# Mutating a minibinder against a Bacteroidales deaminase

A cysteine exposed on the side of a helix marks the binding site on this target, a deaminase from Bacteroidales. Hydrophobic and acidic residues surround it, and a second helix and nearby loops complete the surface. The binder is a helical miniprotein of 78 residues.

Target sequence: MAKVQIVFAMTIDGYFPDDDRLMEWIREDRNGFILWEQHGTFSIAPDYPMVDLICFKDSASSDSIFQAIISKREDTEILRRLSVYHLPDEIVIYMLPVISGHGIRISDFLDPCFWNLHSSKSFRNGICRLIYRKTLQ

Starting binder sequence: GVSREFREFARELLEEHEALIAAFNPDEKRQVLAFIKQMFAENRKEFGGRYDPNDPEHQAFGARYREGFEALLRRLAQ

Structure prediction before any mutation:
């Protein structure tokens, strides 16, 4: 069974980070989004039909990764669409050491269910990378 | 697999109710997903994944699942 993987950054209080030095690191450092782009089998386009993802996920190779990387504010629409049908299986969170208090709240677009922590890693700049996976569907 | 025609049928069905589905709680959303997966499975079983919108048997199949889906949505929305 293929995996739907979401990779994104957010503030401690759950907002899409404002443009700053830390988002530049997220997008450009070898440990940031680039690491995950190397493993994706299929990048989910913003307008990709969710019904096709539902259908193809069951038939795709178990090695397949349908991936959405939330790099710009506009990309949060992909997350909203995926969450309507509980499609994400794994989320990779880059937690920035920032409290925003305003903006697009990414947590509003995440499935309210149990997510099992698979791994965590901290970086010297204060960013923590968390990988969560859903339990069985 | 499931044909493009039946995926298009399913896409239209979901889009007609997207705002309602988006407002459902997690258990309700899981039930919607399960219904769609079952609909695809039955289409594969009965018609090999084909869907001809001009074939009366396929039309009846689509109508039955549309009615079932809308009944499910009414129950979840209560």
């Amino acid at each position: 069974m293929a995996k739907v993987q979401i990779v994104f950054a957010m503030t401690i209080d759950g907002y899409f980070p404002d443009d700053d030095r830390l988002m530049e690191w997220i997008r450009e450092d070898r440990n940031g989004f680039i690491l995950w782009e190397q493993h994706g089998t299929f990048s989910i386009a913003p307008d990709y039909p969710m019904v096709d993802l539902i259908c193809f996920k069951d038939s795709a190779s178990s090695d397949s990764i349908f991936q959405a990387i939330i790099s710009k504010r506009e990309d949060t629409e992909i997350l909203r669409r995926l969450s309507v049908y509980h499609l994400p299986d794994e989320i990779v969170i880059y937690m920035l050491p920032v409290i925003s208090g305003h903006g697009i709240r990414i947590s509003d677009f995440l499935d309210p269910c149990f997510w099992n922590l698979h791994s965590s890693k901290s970086f010297r700049n204060g960013i923590c990378r968390l990988i969560y996976r859903k339990t069985l569907q | 697999g499931v044909s493009r025609e039946f995926r298009e049928f399913a896409r239209e069905l979901l889009e007609e109710h997207e705002a309602l589905i988006a407002a459902f709680n997690p258990d309700e959303k899981r039930q919607v997903l399960a219904f769609i997966k079952q609909m695809f499975a039955e289409n594969r079983k009965e018609f090999g994944g084909r869907y001809d919108p001009n074939d009366p048997e396929h039309q009846a199949f689509g109508a039955r699942y549309r009615e079932g889906f809308e009944a499910l949505l009414r129950r979840l929305a209560q």

All complexes described here are computed models, and the binding outcomes drawn from them are predictions, not measurements. Each round mutates the baseline, meaning the best binder so far.

Round 1. Glutamate 18 to aspartate in helix 1 is paired with leucine 33 to isoleucine in helix 2, and the variant is predicted to bind worse. In the baseline, Glu18 forms a salt bridge with target Arg80, and Leu33 rests against target Ile54. The variant cannot be placed reliably on the target, so its contacts are unknown. Either the shorter acid or the differently branched hydrophobic side chain could be responsible.

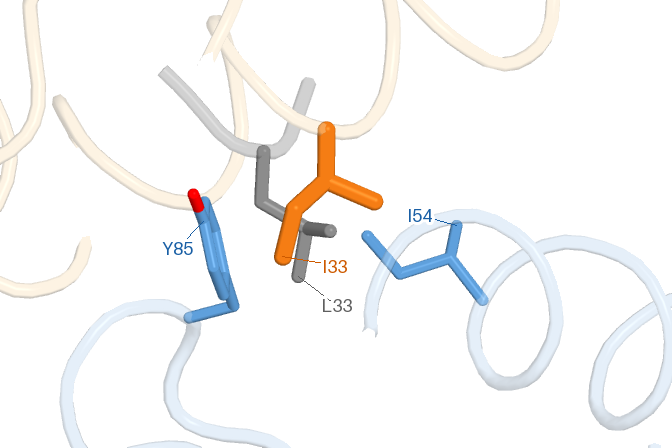
Leucine 33 to isoleucine beside target Ile54 and Tyr85, with the old side chain in gray, the new one in orange and target residues in blue. These views use one predicted model apiece and draw its polar contacts as dashes; the text counts only contacts that most of the models share.

Round 2. Valine 2 to phenylalanine, in the loop before helix 1, is expected to reduce affinity. Val2 lies against target Cys55, whereas the variant has no dependable modeled position. The ring may be too bulky for this spot, but no contacts are available to confirm that.

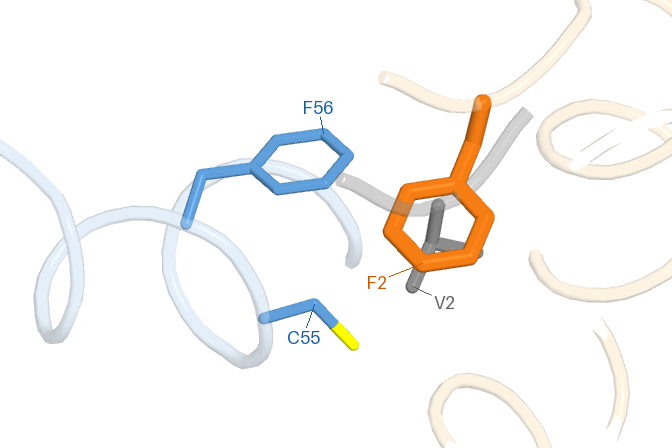
Valine 2 to phenylalanine, near target Cys55 and Phe56.

Round 3. With lysine 37 to histidine and glutamine 38 to aspartate, both in helix 2, the design is predicted to bind better. Lys37 only grazes target Ile54 and Asp58, while the compact ring of His37 settles against both. Position 38 makes no lasting contact before or after, so histidine is the likelier contributor, although the round does not separate the mutations.

Elsewhere, binder Lys29 gains a hydrogen bond to the backbone of target Ser83, binder Leu33 reaches target Leu87, and binder Arg44 forms a salt bridge with target Asp58. Binder Val2, Arg11 and Pro26 lose touch with target Cys55, Pro49 and Pro112, respectively. Both mutations enter the baseline.

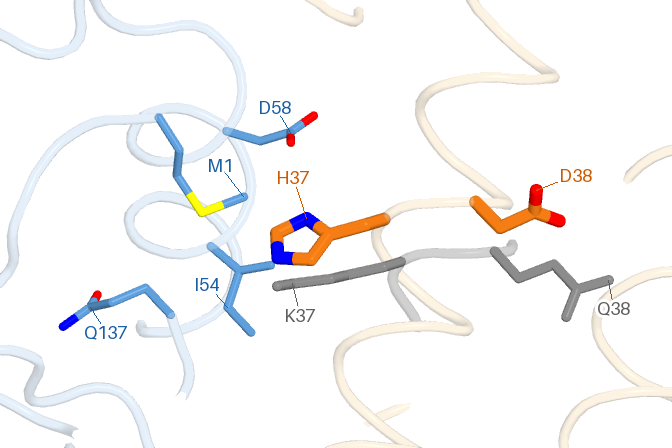
Lysine 37 to histidine and glutamine 38 to aspartate, with target residues including Ile54 and Asp58.

Round 4. Arginine 7 to tyrosine in helix 1 accompanies histidine 37 to aspartate in helix 2. The result is expected to be a much weaker binder. Arg7 lies across target Asp52, Cys55 and Phe56 and forms a salt bridge with the aspartate, while His37 meets target Ile54 and Asp58. No reliable complex emerges for the variant. Removing a positive charge and adding a negative one plausibly suits this acidic target helix poorly.

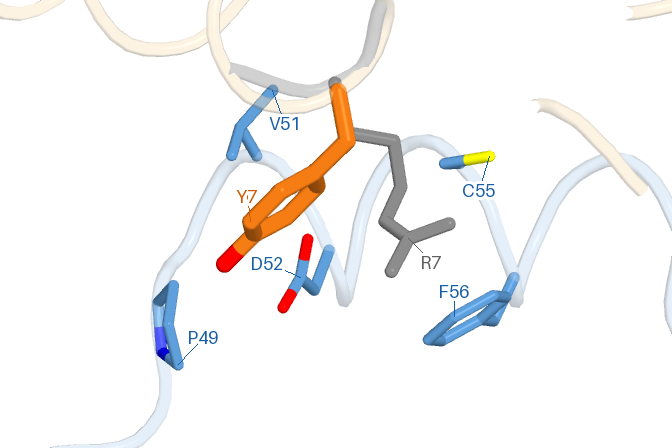
Arginine 7 to tyrosine, superimposed on the baseline's pose, near target Asp52, Cys55 and Phe56.

Round 5. Phenylalanine 40 to tyrosine, in helix 2, is expected to reduce affinity sharply. Phe40 contacts target Cys55, and Tyr40 keeps that contact while adding target Val51. Binder Lys29 gains a hydrogen bond to the backbone of target Val84, and binder Leu33 meets target Tyr85. However, the binder loses the Lys29 salt bridge to target Asp111, the Arg30 hydrogen bond to target His86 and the Arg7 contact with target Cys55. The added hydroxyl may fit this nonpolar patch badly enough to shift the whole helix.

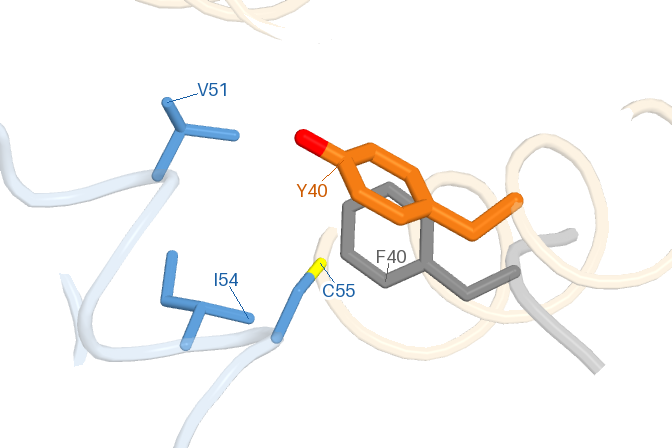
Phenylalanine 40 to tyrosine, with target Val51, Ile54 and Cys55.

Round 6. A variant carrying arginine 11 to methionine in helix 1 and leucine 33 to phenylalanine in helix 2 is predicted to bind far worse. In the baseline, Arg11 leans on target Val51, and Leu33 fits against target Ile54 and Leu87. The variant's placement is uncertain, so crowding by the ring and loss of the arginine both remain possible causes.

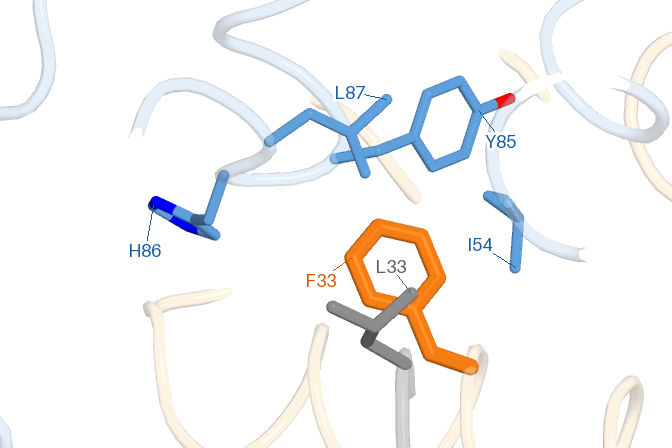
Leucine 33 to phenylalanine, among target Ile54, Tyr85, His86 and Leu87.

Round 7. Arginine 7 to tyrosine, this time alone, is expected to give a much weaker binder. The model finds no convincing arrangement to replace the one in which Arg7 spans target Asp52, Cys55 and Phe56. This mutation is thus sufficient for a large predicted loss without the aspartate of round 4, probably because a neutral ring cannot form the salt bridge to target Asp52.

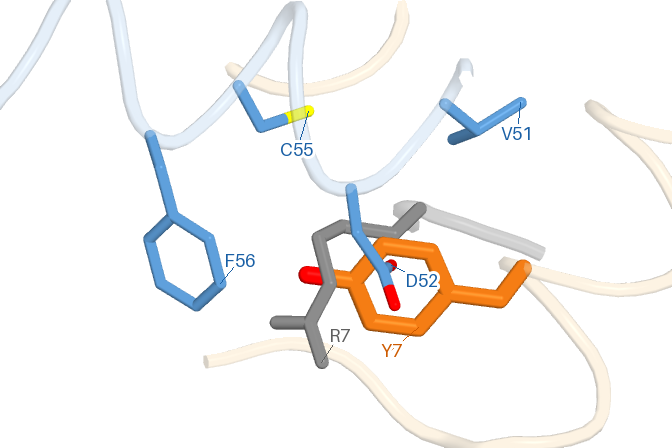
Arginine 7 to tyrosine, with target Val51, Asp52, Cys55 and Phe56.

Round 8. Asparagine 54 to lysine, in a binder loop, leaves predicted binding essentially unchanged. Neither side chain engages the target consistently, which may explain why the added charge matters little. A contact appears between binder Leu33 and target Tyr85, but the mutation is not carried forward.

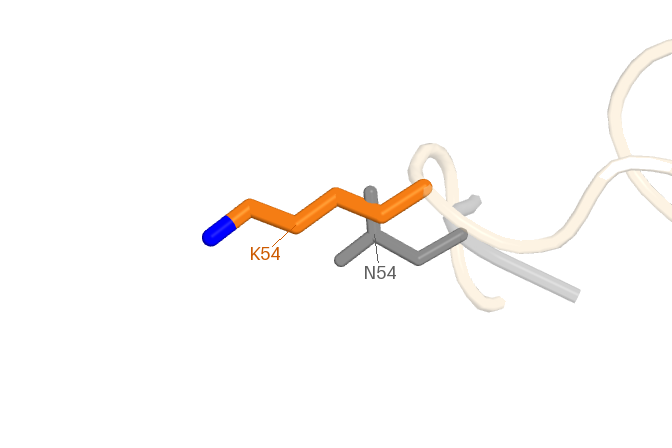
Asparagine 54 to lysine in the binder, with no target residue near enough to be drawn.

Round 9. Proline 26 to alanine, early in helix 2, is expected to enhance affinity. Pro26 sits against target His86, whereas Ala26 only brushes target His86, Pro112 and Cys113. These lighter contacts do not explain the gain. A smaller residue with a less constrained backbone may let the helix settle more comfortably beside the target's loops. Ala26 joins the baseline.

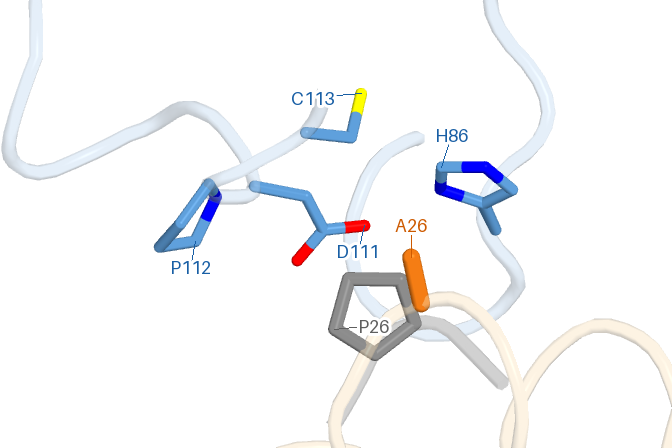
Proline 26 to alanine, near target His86, Asp111, Pro112 and Cys113.

Round 10. Arginine 7 to leucine in helix 1 is combined with lysine 29 to asparagine in helix 2, and the design is predicted to bind much worse. Lys29 forms a salt bridge with target Asp111, donates a hydrogen bond to the backbone of target Ser83, and runs alongside target Val84 and His86. Arg7 pairs with target Asp52. The variant has no well-defined binding mode, and its shorter, neutral side chains presumably cannot make up for either charge pair.

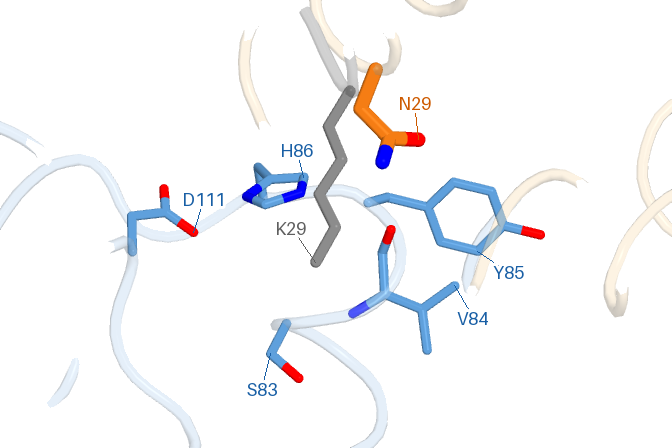
Lysine 29 to asparagine, with target residues including Ser83, Val84, His86 and Asp111.

Round 11. Arginine 7 to tyrosine, now on the baseline containing Ala26, is expected to reduce affinity greatly. Here the modeled Tyr7 touches target Asp52 and Cys55 but lacks arginine's salt bridge and its contact with target Phe56. Binder Glu18 and Lys29 gain interactions with target Val84, as does binder Phe40 with target Val51. Meanwhile binder Arg30, Leu33 and Arg44 lose interactions with target His86, Leu87 and Asp58, respectively. Covering much the same surface appears to be no substitute for matching its charge.

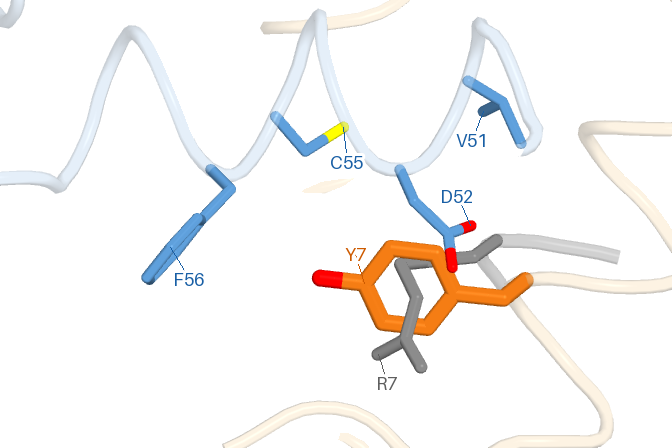
Arginine 7 to tyrosine, beside target Val51, Asp52, Cys55 and Phe56.

Round 12. With alanine 10 to serine in helix 1 and phenylalanine 69 to leucine in helix 3, the design is expected to be a stronger binder. Ser10, like Ala10, only skims target Val51, and position 69 has no persistent target contact in either form. The differences arise elsewhere: binder Glu18, Val32 and Ile36 gain contacts with target Val84, Tyr85 and Ile54, respectively, while binder Leu14 leaves target Val51. This suggests an adjustment in how the binder's helices fit together, although neither mutation can be credited alone. Both pass into the baseline.

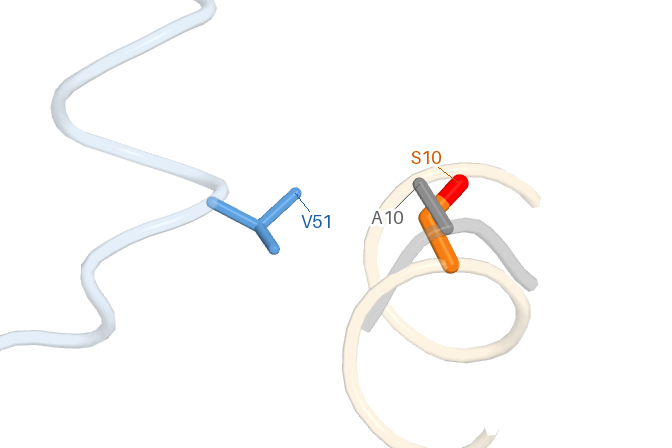
Alanine 10 to serine, next to target Val51.

Round 13. Leucine 33 to isoleucine and histidine 37 to valine, both in helix 2, yield a design predicted to bind far worse. Ile33 still meets target Ile54 but exchanges target Leu87 for Tyr85. His37 rests on target Asp58, whereas Val37 hardly reaches that residue or target Ile54. Binder Leu14 moves from target Tyr85 to Val51, binder Val32 also leaves that tyrosine, and the salt bridge from binder Glu18 to target Arg80 breaks. Both new side chains branch close to the backbone, which helices tend to disfavor, and they may alter how the binder sits.

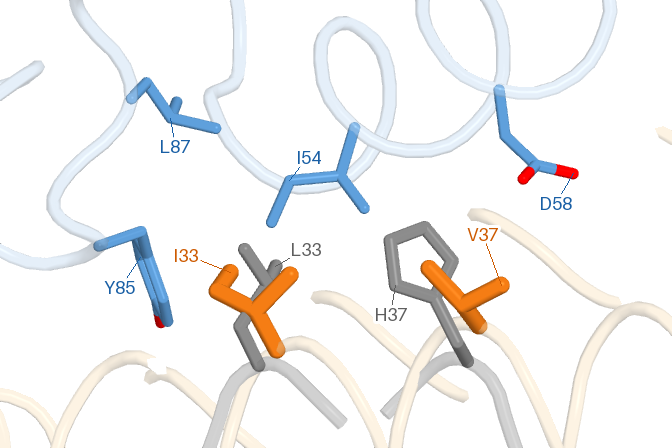
Leucine 33 to isoleucine and histidine 37 to valine, with target Ile54, Asp58, Tyr85 and Leu87.

Round 14. Arginine 11 to leucine and glutamate 18 to aspartate, both in helix 1, are together expected to reduce affinity substantially. Arg11 contacts target Val51, while Glu18 pairs with target Arg80 and lies against target Val84. The variant cannot be positioned with confidence. Aspartate keeps the charge but is one carbon shorter, so it may fall short of the target arginine, though Leu11 could also contribute.

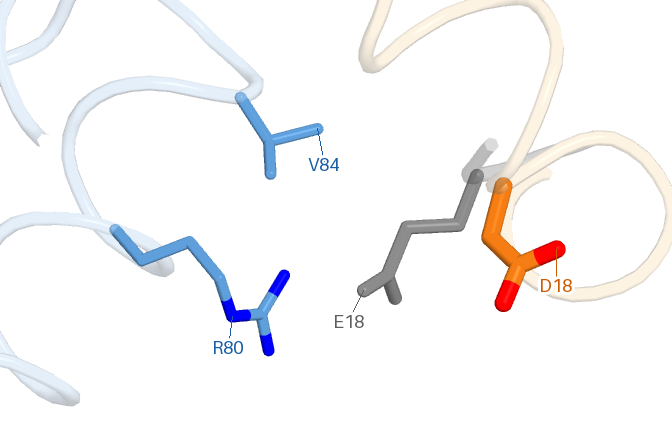
Glutamate 18 to aspartate, superimposed on the baseline's pose, with target Arg80 and Val84.

Round 15. Glutamate 18 to aspartate comes with isoleucine 21 to leucine, one turn further along helix 1. This variant is predicted to bind much worse. In the baseline, Glu18 engages target Arg80 and Val84, and Ile21 covers target Val84 and Tyr85. Neither replacement maintains any target contact, and binder Val32 also loses target Tyr85. Both mutations are chemically conservative, which suggests that this patch is sensitive to side-chain length and shape.

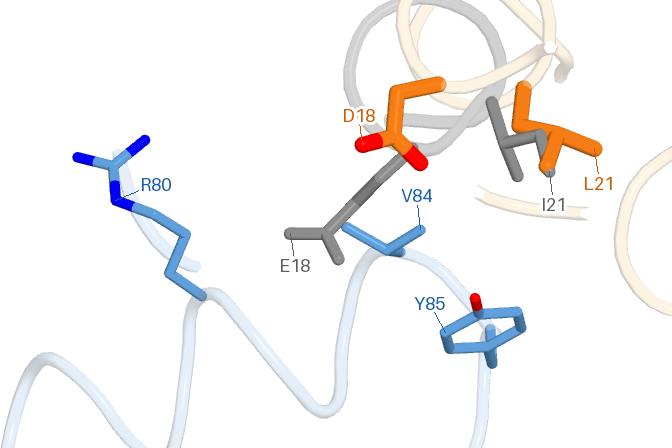
Isoleucine 21 to leucine and glutamate 18 to aspartate, near target Arg80, Val84 and Tyr85.

Round 16. The design with arginine 11 to methionine and glutamate 18 to isoleucine is expected to be a far weaker binder. These helix 1 positions face target Val51 and Arg80, respectively, in the baseline, but the variant's complex is too uncertain to interpret. Isoleucine cannot form the Glu18 salt bridge, which is a plausible cost. The share due to methionine is unresolved.

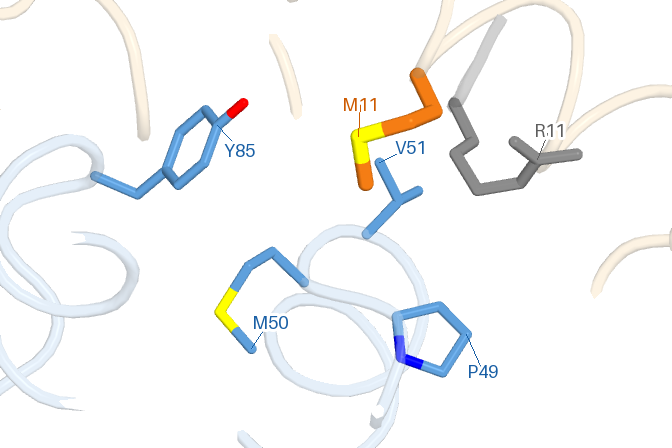
Arginine 11 to methionine, with target Pro49, Met50, Val51 and Tyr85.

Round 17. Glutamate 18 to leucine in helix 1, together with phenylalanine 40 to tryptophan in helix 2, is expected to reduce affinity steeply. Glu18 supplies the charge partner for target Arg80, and Phe40 lies over target Val51 and Cys55. The variant adopts no trustworthy bound arrangement. Leucine removes the charge, and tryptophan, like tyrosine earlier, may need more room than the phenylalanine site offers.

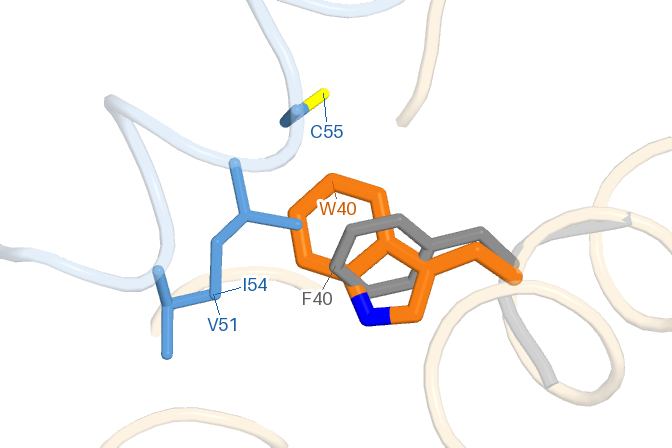
Phenylalanine 40 to tryptophan, superimposed on the baseline's pose, near target Val51, Ile54 and Cys55.

Round 18. After leucine 14 to glutamine in helix 1, the design is predicted to bind far worse. Leu14 rests against target Tyr85. Gln14 keeps that contact, adds a hydrogen bond to the tyrosine and reaches target Val51, while binder Ile36 loses target Ile54. The contacts alone do not account for so large a predicted loss. Burying a polar amide among hydrophobic residues may cost more than the hydrogen bond returns.

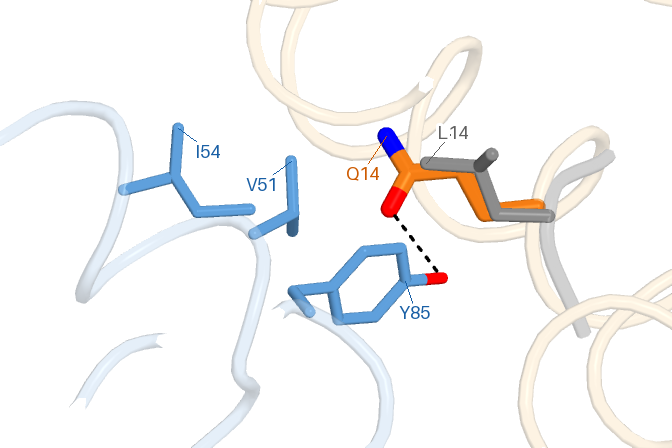
Leucine 14 to glutamine, with target Val51, Ile54 and Tyr85.

The best design overall is the baseline set in round 12, which is predicted to bind far better than the starting binder and has a confidently modeled interface. It carries alanine 10 to serine, proline 26 to alanine, lysine 37 to histidine, glutamine 38 to aspartate and phenylalanine 69 to leucine.

Final binder sequence: GVSREFREFSRELLEEHEALIAAFNADEKRQVLAFIHDMFAENRKEFGGRYDPNDPEHQAFGARYREGLEALLRRLAQ

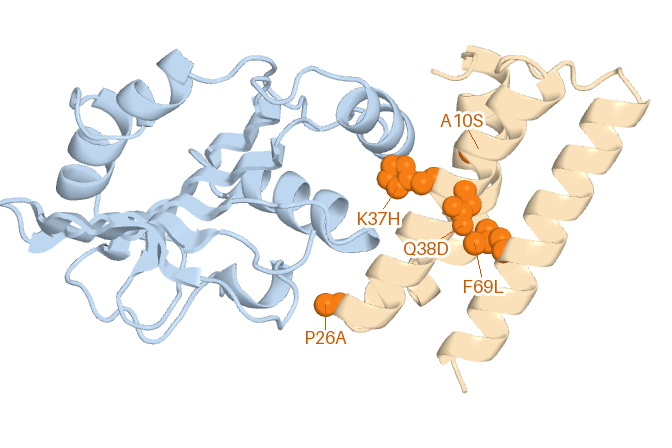
The final complex, with the target in pale blue, the binder in pale orange and side chains that differ from the start as orange spheres.

For this target, the predictions favor a closely fitted hydrophobic center bordered by long, charged side chains. In the center, binder Leu14, Ile21 and Val32 cover the target's Val84 and Tyr85 patch, while binder Leu33, Ile36 and Phe40 meet the target helix bearing Val51, Ile54 and Cys55. At the border, binder Arg7, Glu18 and Lys29 pair with target Asp52, Arg80 and Asp111, respectively. The favored design also places Arg11 on target Val51, His37 against target Asp58, and Arg30 and a small Ala26 beside target His86.

The clearest changes to avoid, each tested alone, are tyrosine in place of binder Arg7 or Phe40, a polar amide at position 14 and, less severely, phenylalanine at position 2. Evidence from paired mutations also argues against shortening or neutralizing binder Glu18 or Lys29, replacing Arg11, reshaping Ile21 or Leu33, enlarging Phe40, or putting aspartate or valine at position 37. The predicted gains all come from designs that keep the central hydrophobic residues and these salt bridges while changing the positions around them.